# Antibody Fv variants against a Sphingobacterium CsbD family protein

Target, a CsbD family protein from Sphingobacterium: MESQDFNFKGKWDVVKERIREEFPDIPEEDFNYQEGKEEDVYGRFQQRFGKSRQEIQDWFNRLDKR

Starting Fv, numbered sequentially along each chain: VH: QVQLVQSGAEVKKPGSSVKVSCKASGGTSRSPNVSWVRQAPGQGLEWMGWILSIFDETNYAQKFQGRVIITADESSNTAYMELNSLKSEDTAVYYCAKFRLTVLPDPTFHPLPSFAIWGQGTMVTVSS VL: DIVLTQTPLSLPVSLGDQASISCRSSQSLVASDGDNYLHWYLQKPGQSPKLLIYKASNRASGVPDRFSGSGSGTDFTLKISRVEAEDLGVYFCSQTLNINTRTFGAGTKLELK

Computed backbone of the complex, before any changes:
């Protein structure tokens, strides 16, 4: 199954709060999102967790669907 | 606000298996990322392992390698600990505890700040 | 593996006493962020453990200020400035420096004389 792109515009506000609950020590600036700058969010989370972009995207999609 | 609710007490025969559940509720988190810790009667706490289901990662204490299986069902926000080949020495209260990852500049090293939330415990008694 | 050694294993007190419990680690518990990943728990009879102090010196939410933690590296102390009846139970130190290794001290039983 192809992984789906995560819908930042529609879903980021909900998903980021779910991330904060699980990882309360992530700096607020890591959650900064502007439309068109989705790759900046992915890059920060990749660096923070030592994961690939695909792994981060899959995680965000799982949080959205759960 | 998050609560961890564990399955009820069990009485088991030697050589059998037990599977204890740990359901998380009350928060917005959907990830059952927990540690499992046990306590034999009158004894201290013994760490068994953890699951970080968000990245499909598990880790087991060396003592339990080969006997313990920790799994999660993200759709029900429930983690499970299965201990096989039970012996009388496995009689204990089994706890799940929610951990929080602290993200460090070196992403290959993920210390946890604490076990802030614990389940109520599940007594497992192994006797003939 | 990191070994945590608690002293004393039993600490008899009268209500109102000051109490002090030690935890020594076989390895430094300082992470790359400069914080000490040593935590303190209280377990009352018939209850699950409850977090008191995290990262050596930070009180968890709802923990009275009569509890304080101190120390760094390998030597850590939990102090109770004025013991109350609700403080009786077993105190555990625990380290979470490496997610793949976790240990607990053997516990210190705080009990009435």

All structures and outcomes were computed, with nothing measured in a laboratory.

## Heavy Gly27Ser and Arg30Tyr

With heavy Gly27Ser and Arg30Tyr in CDR-H1, the Fv was predicted to bind about equally well. Position 27 still grazed target Glu21. Tyr30 traded packing against target Arg66 for a backbone hydrogen bond and reached target Arg18 and Glu21, but heavy Thr28 lost its bonds to Glu21. The starting Fv remained the parent sequence, which only an improvement would replace.

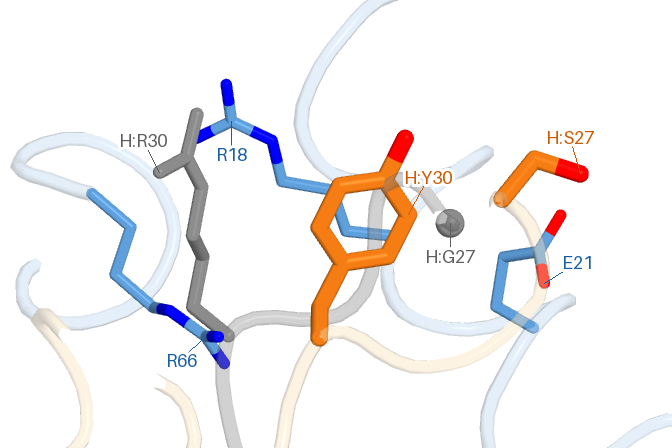
Heavy Gly27Ser and Arg30Tyr (old side chains gray, new orange) with target Arg18, Glu21 and Arg66 (blue). These views use one predicted model apiece and draw its polar contacts as dashes; the discussion ignores those that don't recur across predictions.

## Heavy Ile54Gln and Lys98His

The heavy Ile54Gln and Lys98His variant was expected to roughly keep its affinity. CDR-H2 Ile54 had rested against target Phe23 and Trp59, and CDR-H3 Lys98 had formed a salt bridge with target Glu22. No reliable structure emerged to explain the tolerance.

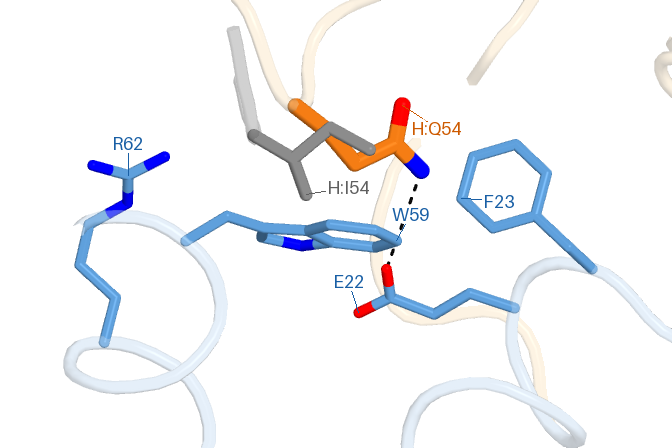
Heavy Ile54Gln with target Phe23, Trp59 and Arg62.

## Heavy Arg30Gln and Ser31Tyr

For heavy Arg30Gln and Ser31Tyr, predicted affinity held steady. Gln30 made only marginal contact, while the larger Tyr31 lay against target Glu22, Leu63 and Arg66. Lost hydrogen bonds from heavy Thr28 and Ser29 to target Glu21 may have offset that packing.

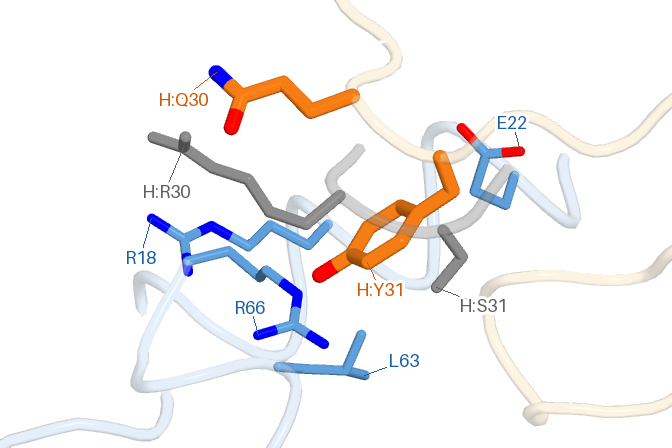
Heavy Arg30Gln and Ser31Tyr with target Glu22, Leu63 and Arg66.

## Heavy Arg100Ile and Val103His

The computed verdict on heavy Arg100Ile and Val103His was little change in binding. In CDR-H3, Arg100 had contacted target Pro24, and Val103 target Arg48 and Phe49. Their replacements could not be placed with confidence.

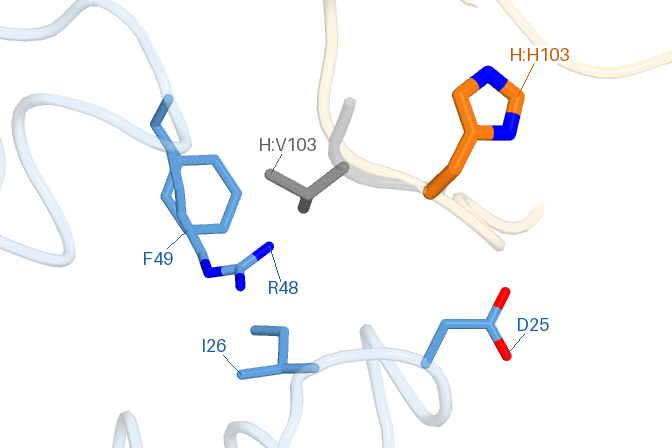
Heavy Val103His with target Arg48 and Phe49.

## Heavy Arg30Leu and Phe99Leu

With heavy Arg30Leu and Phe99Leu, modelled binding was about as good as before. Leu30 only brushed target Arg66, and CDR-H3 position 99 lost a faint contact with target Glu22, suggesting that both were peripheral.

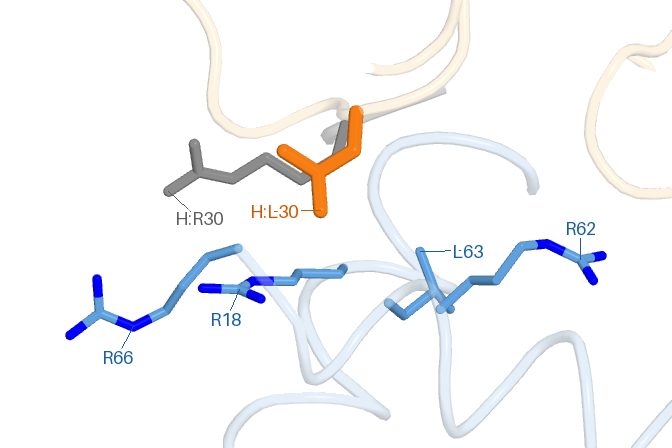
Heavy Arg30Leu with target Arg62, Leu63 and Arg66.

## Heavy Phe55Glu and Phe99Tyr

The heavy Phe55Glu and Phe99Tyr variant was predicted to lose affinity. Phe99 had scarcely reached the target, whereas CDR-H2 Phe55 had nestled against target Phe49, Lys51 and Trp59. A carboxylate probably suited that largely aromatic patch poorly, though the new pose was uncertain and neither mutation was tested alone.

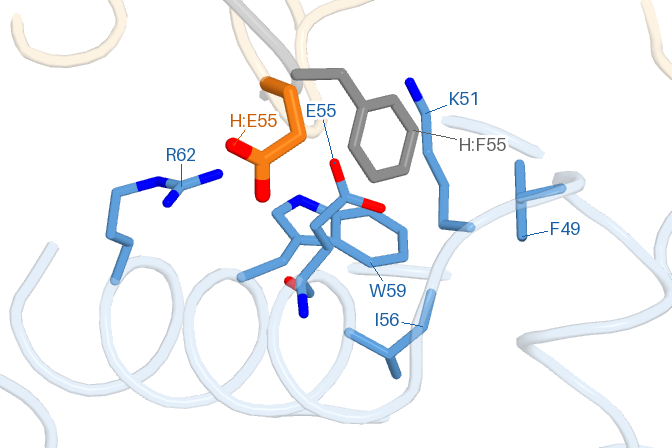
Heavy Phe55Glu with target Phe49, Lys51 and Trp59.

## Heavy Pro107Ser and light Asn100Lys

For heavy Pro107Ser with light Asn100Lys, predicted affinity improved greatly, and the variant became the parent sequence. CDR-H3 Pro107 had leaned on target Phe49 and Gly50. Serine instead hydrogen-bonded to the backbone of target Gln47, Arg48 and Gly50, where a helix ended. Helix ends often expose carbonyls that a hydroxyl can satisfy and proline cannot, a plausible source of the gain.

Heavy Pro32 and Ile54 also gained packing, while CDR-H1 lost hydrogen bonds to target Glu21. Light position 100, in CDR-L3, made no lasting contact before or after, but a contribution could not be excluded.

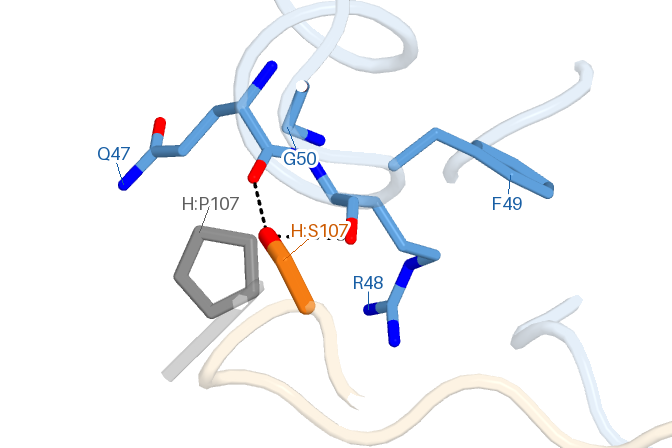
Heavy Pro107Ser with target Gln47, Arg48, Phe49 and Gly50.

## Heavy Leu112Ile and Phe115Ser

The verdict on heavy Leu112Ile and Phe115Ser was steady predicted binding. Both original CDR-H3 residues had touched target Pro24. Ile112 kept that contact and Ser115 did not, suggesting that the ring at 115 was dispensable.

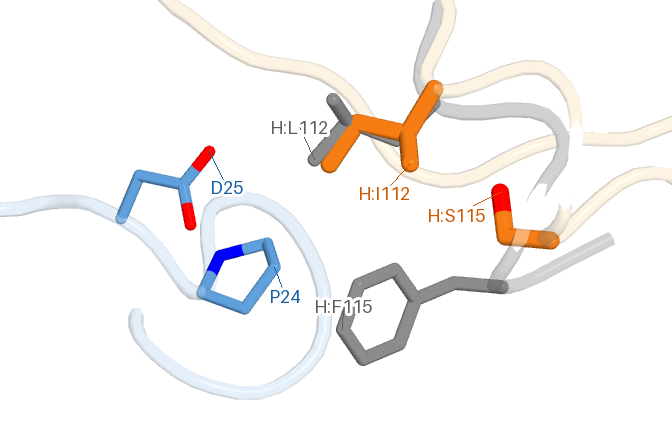
Heavy Leu112Ile and Phe115Ser with target Pro24 and Asp25.

## Heavy Arg30Leu and Leu101Met

With heavy Arg30Leu and Leu101Met, the Fv was predicted to bind worse. Position 30 lost the contact it now had with target Glu21. CDR-H3 Met101 preserved both the main-chain bond to target Glu22 and the packing against target Phe23, so the contacts offered no clear explanation.

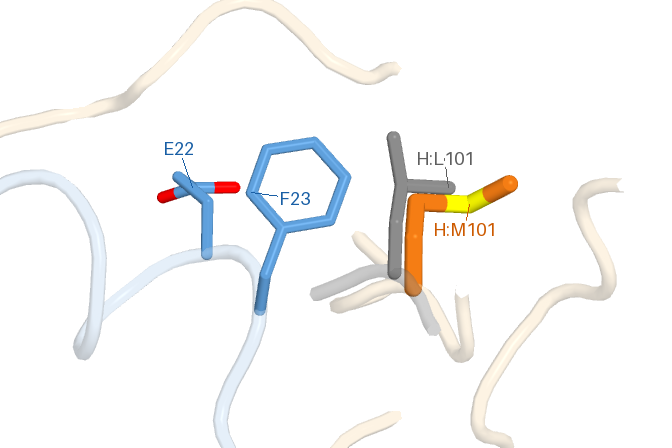
Heavy Leu101Met with target Glu22 and Phe23.

## Heavy Val103Tyr and Phe115Trp

The heavy Val103Tyr and Phe115Trp variant suffered a large predicted loss of affinity. Val103 had fitted against target Phe23, Arg48 and Phe49, and Phe115 against target Pro24. Bulkier side chains may have crowded these sites, but there was no dependable structure to check.

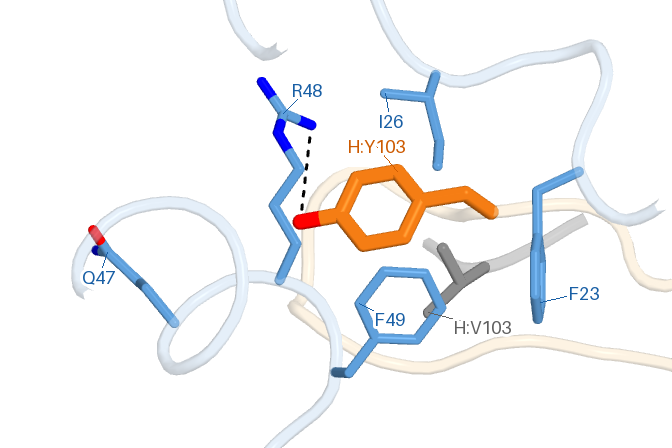
Heavy Val103Tyr with target Phe23, Arg48 and Phe49.

## Heavy Asp56Gly and Leu112His

For heavy Asp56Gly and Leu112His, computed affinity declined. Glycine removed CDR-H2 packing and a salt bridge with target Arg62. His112 stayed against target Pro24 and added a hydrogen bond to target Asp25, apparently too little to compensate.

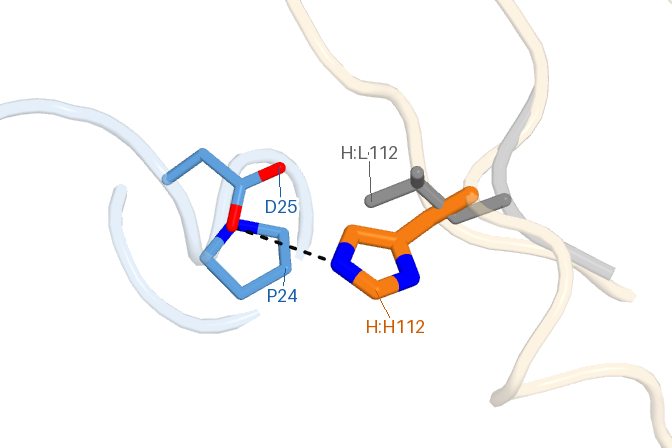
Heavy Leu112His with target Pro24 and Asp25.

## Heavy Val103Leu and Phe109Leu

The verdict on heavy Val103Leu and Phe109Leu was much weaker predicted binding. Both original CDR-H3 residues had met target Phe23 and Phe49. Since leucine kept them hydrophobic, shape was the likelier problem, although the new arrangement was unresolved.

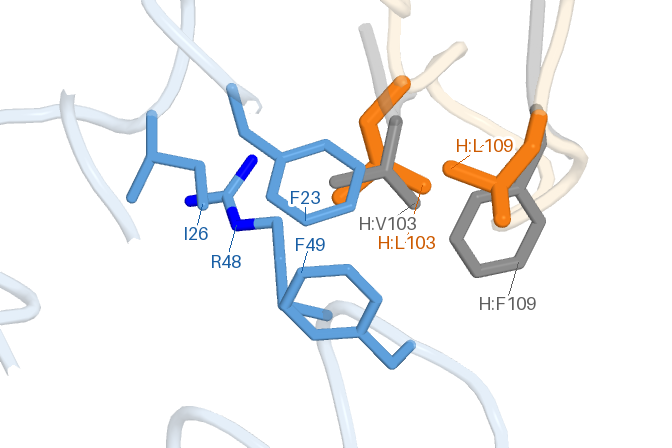
Heavy Val103Leu and Phe109Leu with target Phe23, Arg48 and Phe49.

## Heavy Val103Phe and Ser107Gly

With heavy Val103Phe and Ser107Gly, the Fv was expected to bind far worse. The mutations enlarged a side chain facing target Phe23 and Phe49 and removed the hydroxyl that had bonded to the target backbone. Either could have hurt, and the modelled pose was too uncertain to say which.

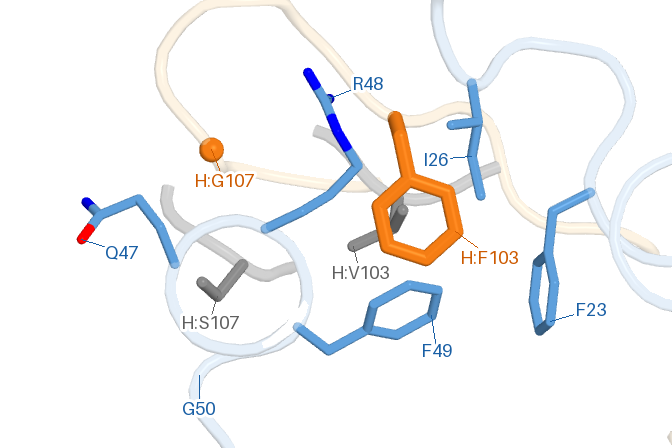
Heavy Val103Phe and Ser107Gly with target Phe23 and Gln47 through Gly50.

## Heavy Pro32His and Thr102Ile

The heavy Pro32His and Thr102Ile variant lost much of its predicted affinity. In CDR-H1, His32 gave up proline's contacts with target Glu22 and Arg66. In CDR-H3, Ile102 pressed a nonpolar group against target Asp25, which threonine had only skimmed. That mismatch may have mattered, as may heavy Arg100's lost hold on target Glu21.

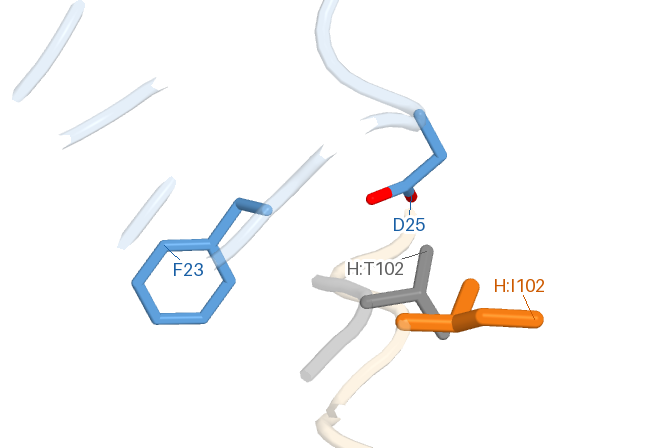
Heavy Thr102Ile with target Phe23 and Asp25.

## Heavy Pro32Ile and Arg100Pro

For heavy Pro32Ile and Arg100Pro, modelled affinity fell sharply. Position 32 again lost its contacts. Pro100 still touched target Pro24 but lacked arginine's packing and hydrogen bond at target Glu21. Removing one proline and adding another may also have reshaped the loops.

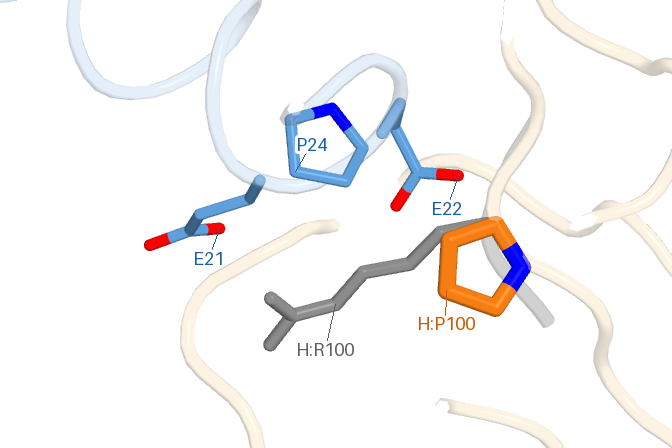
Heavy Arg100Pro with target Glu21, Glu22 and Pro24.

## Heavy Ile54Val and Leu104Tyr

The computed verdict on heavy Ile54Val and Leu104Tyr was far poorer binding. The shorter Val54 retained target Trp59 but no longer reached target Phe23 or Phe49, and CDR-H3 Tyr104 lost a slight contact with target Arg48. Reduced packing was a possible cause, but glutamine had earlier been tolerated at 54, leaving the blame unsettled.

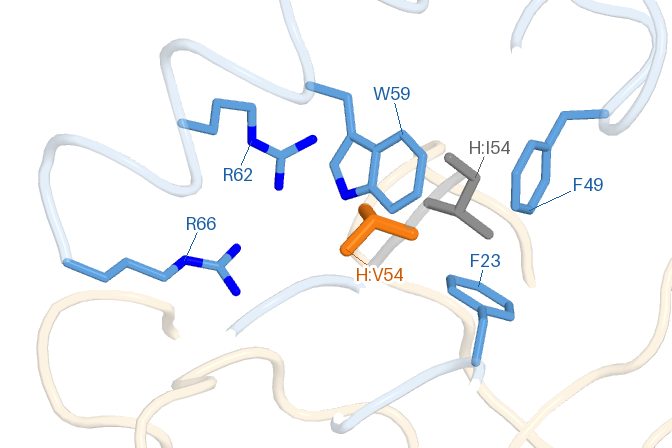
Heavy Ile54Val with target Phe23, Phe49 and Trp59.

## Heavy Phe109Leu and Phe115Gly

With heavy Phe109Leu and Phe115Gly, the Fv was predicted to bind better, and both mutations joined the parent sequence. Leu109 still covered target Phe23 and Phe49, while Gly115 let go of target Pro24. Heavy Phe55 gained packing against target Phe49 and Trp59, and heavy Ile54 exchanged its Phe49 contact for a backbone bond to target Arg62. The smaller residues may have let the loops settle differently. The result also suggested that Val103Leu had driven the earlier loss alongside Phe109Leu.

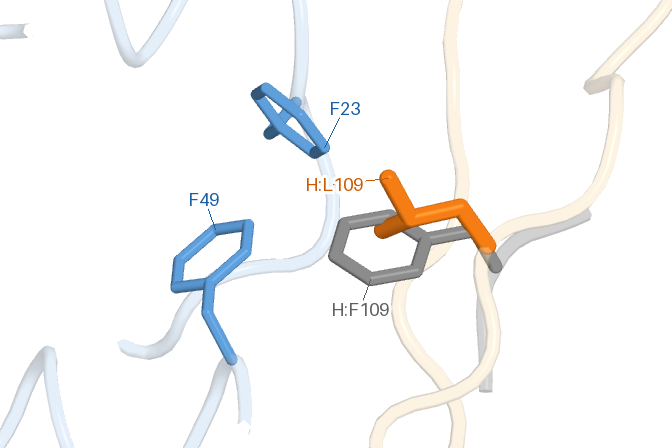
Heavy Phe109Leu with target Phe23 and Phe49.

## Light Ala31Asn and Thr96Ser

The light Ala31Asn and Thr96Ser variant was predicted to lose affinity. Neither position, in CDR-L1 and CDR-L3 respectively, engaged the target consistently before or after. Heavy Leu101 lost packing against target Glu22, hinting at an indirect effect.

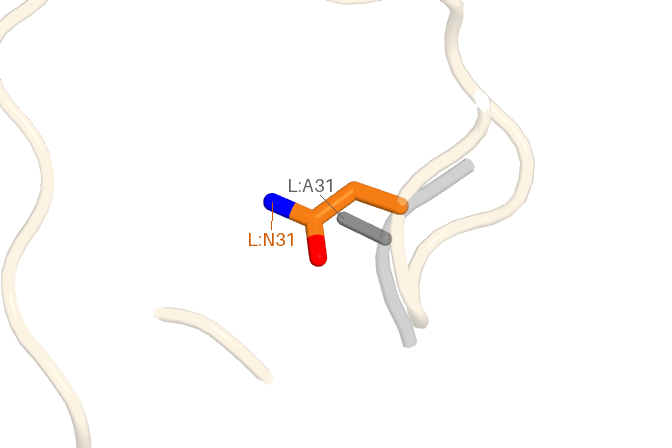
Light Ala31Asn, with no target residue near enough to draw.

## The best design and what the predictions favored

The best design carried heavy Pro107Ser, Phe109Leu and Phe115Gly with light Asn100Lys. Its interface was confidently modelled, and its predicted binding was far better than the starting Fv's.

Final sequence: VH: QVQLVQSGAEVKKPGSSVKVSCKASGGTSRSPNVSWVRQAPGQGLEWMGWILSIFDETNYAQKFQGRVIITADESSNTAYMELNSLKSEDTAVYYCAKFRLTVLPDSTLHPLPSGAIWGQGTMVTVSS VL: DIVLTQTPLSLPVSLGDQASISCRSSQSLVASDGDNYLHWYLQKPGQSPKLLIYKASNRASGVPDRFSGSGSGTDFTLKISRVEAEDLGVYFCSQTLNIKTRTFGAGTKLELK

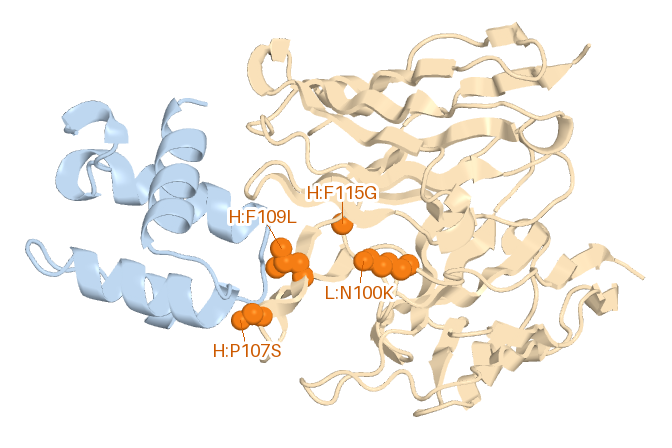
The final complex, with the target pale blue, the binder pale orange and the mutated side chains as orange spheres.

The predictions favored hydrophobic cover over target Phe23, Phe49 and Trp59, supplied by heavy Ile54, Phe55, Leu101, Val103 and Leu109, beside a small hydrogen-bond donor at heavy 107 facing the target's helix end. Heavy Arg100 and Leu112 covered target Pro24 with no need for a ring at heavy 115.

Polar partners completed the favored interface: heavy Asn33 for target Glu22, heavy Thr102 and light Lys55 for target Asp25, and acidic heavy Glu57 and Glu74 for target Lys51 and Arg62 respectively.

The predictions disfavored heavy-chain variants that put an acid at 55, replaced Pro32, removed Asp56, or placed leucine, phenylalanine or tyrosine at 103, although histidine there was tolerated in the starting Fv. Variants at heavy 30 brought no gain. Every mutation came paired with another, so these preferences for single positions remained inferences.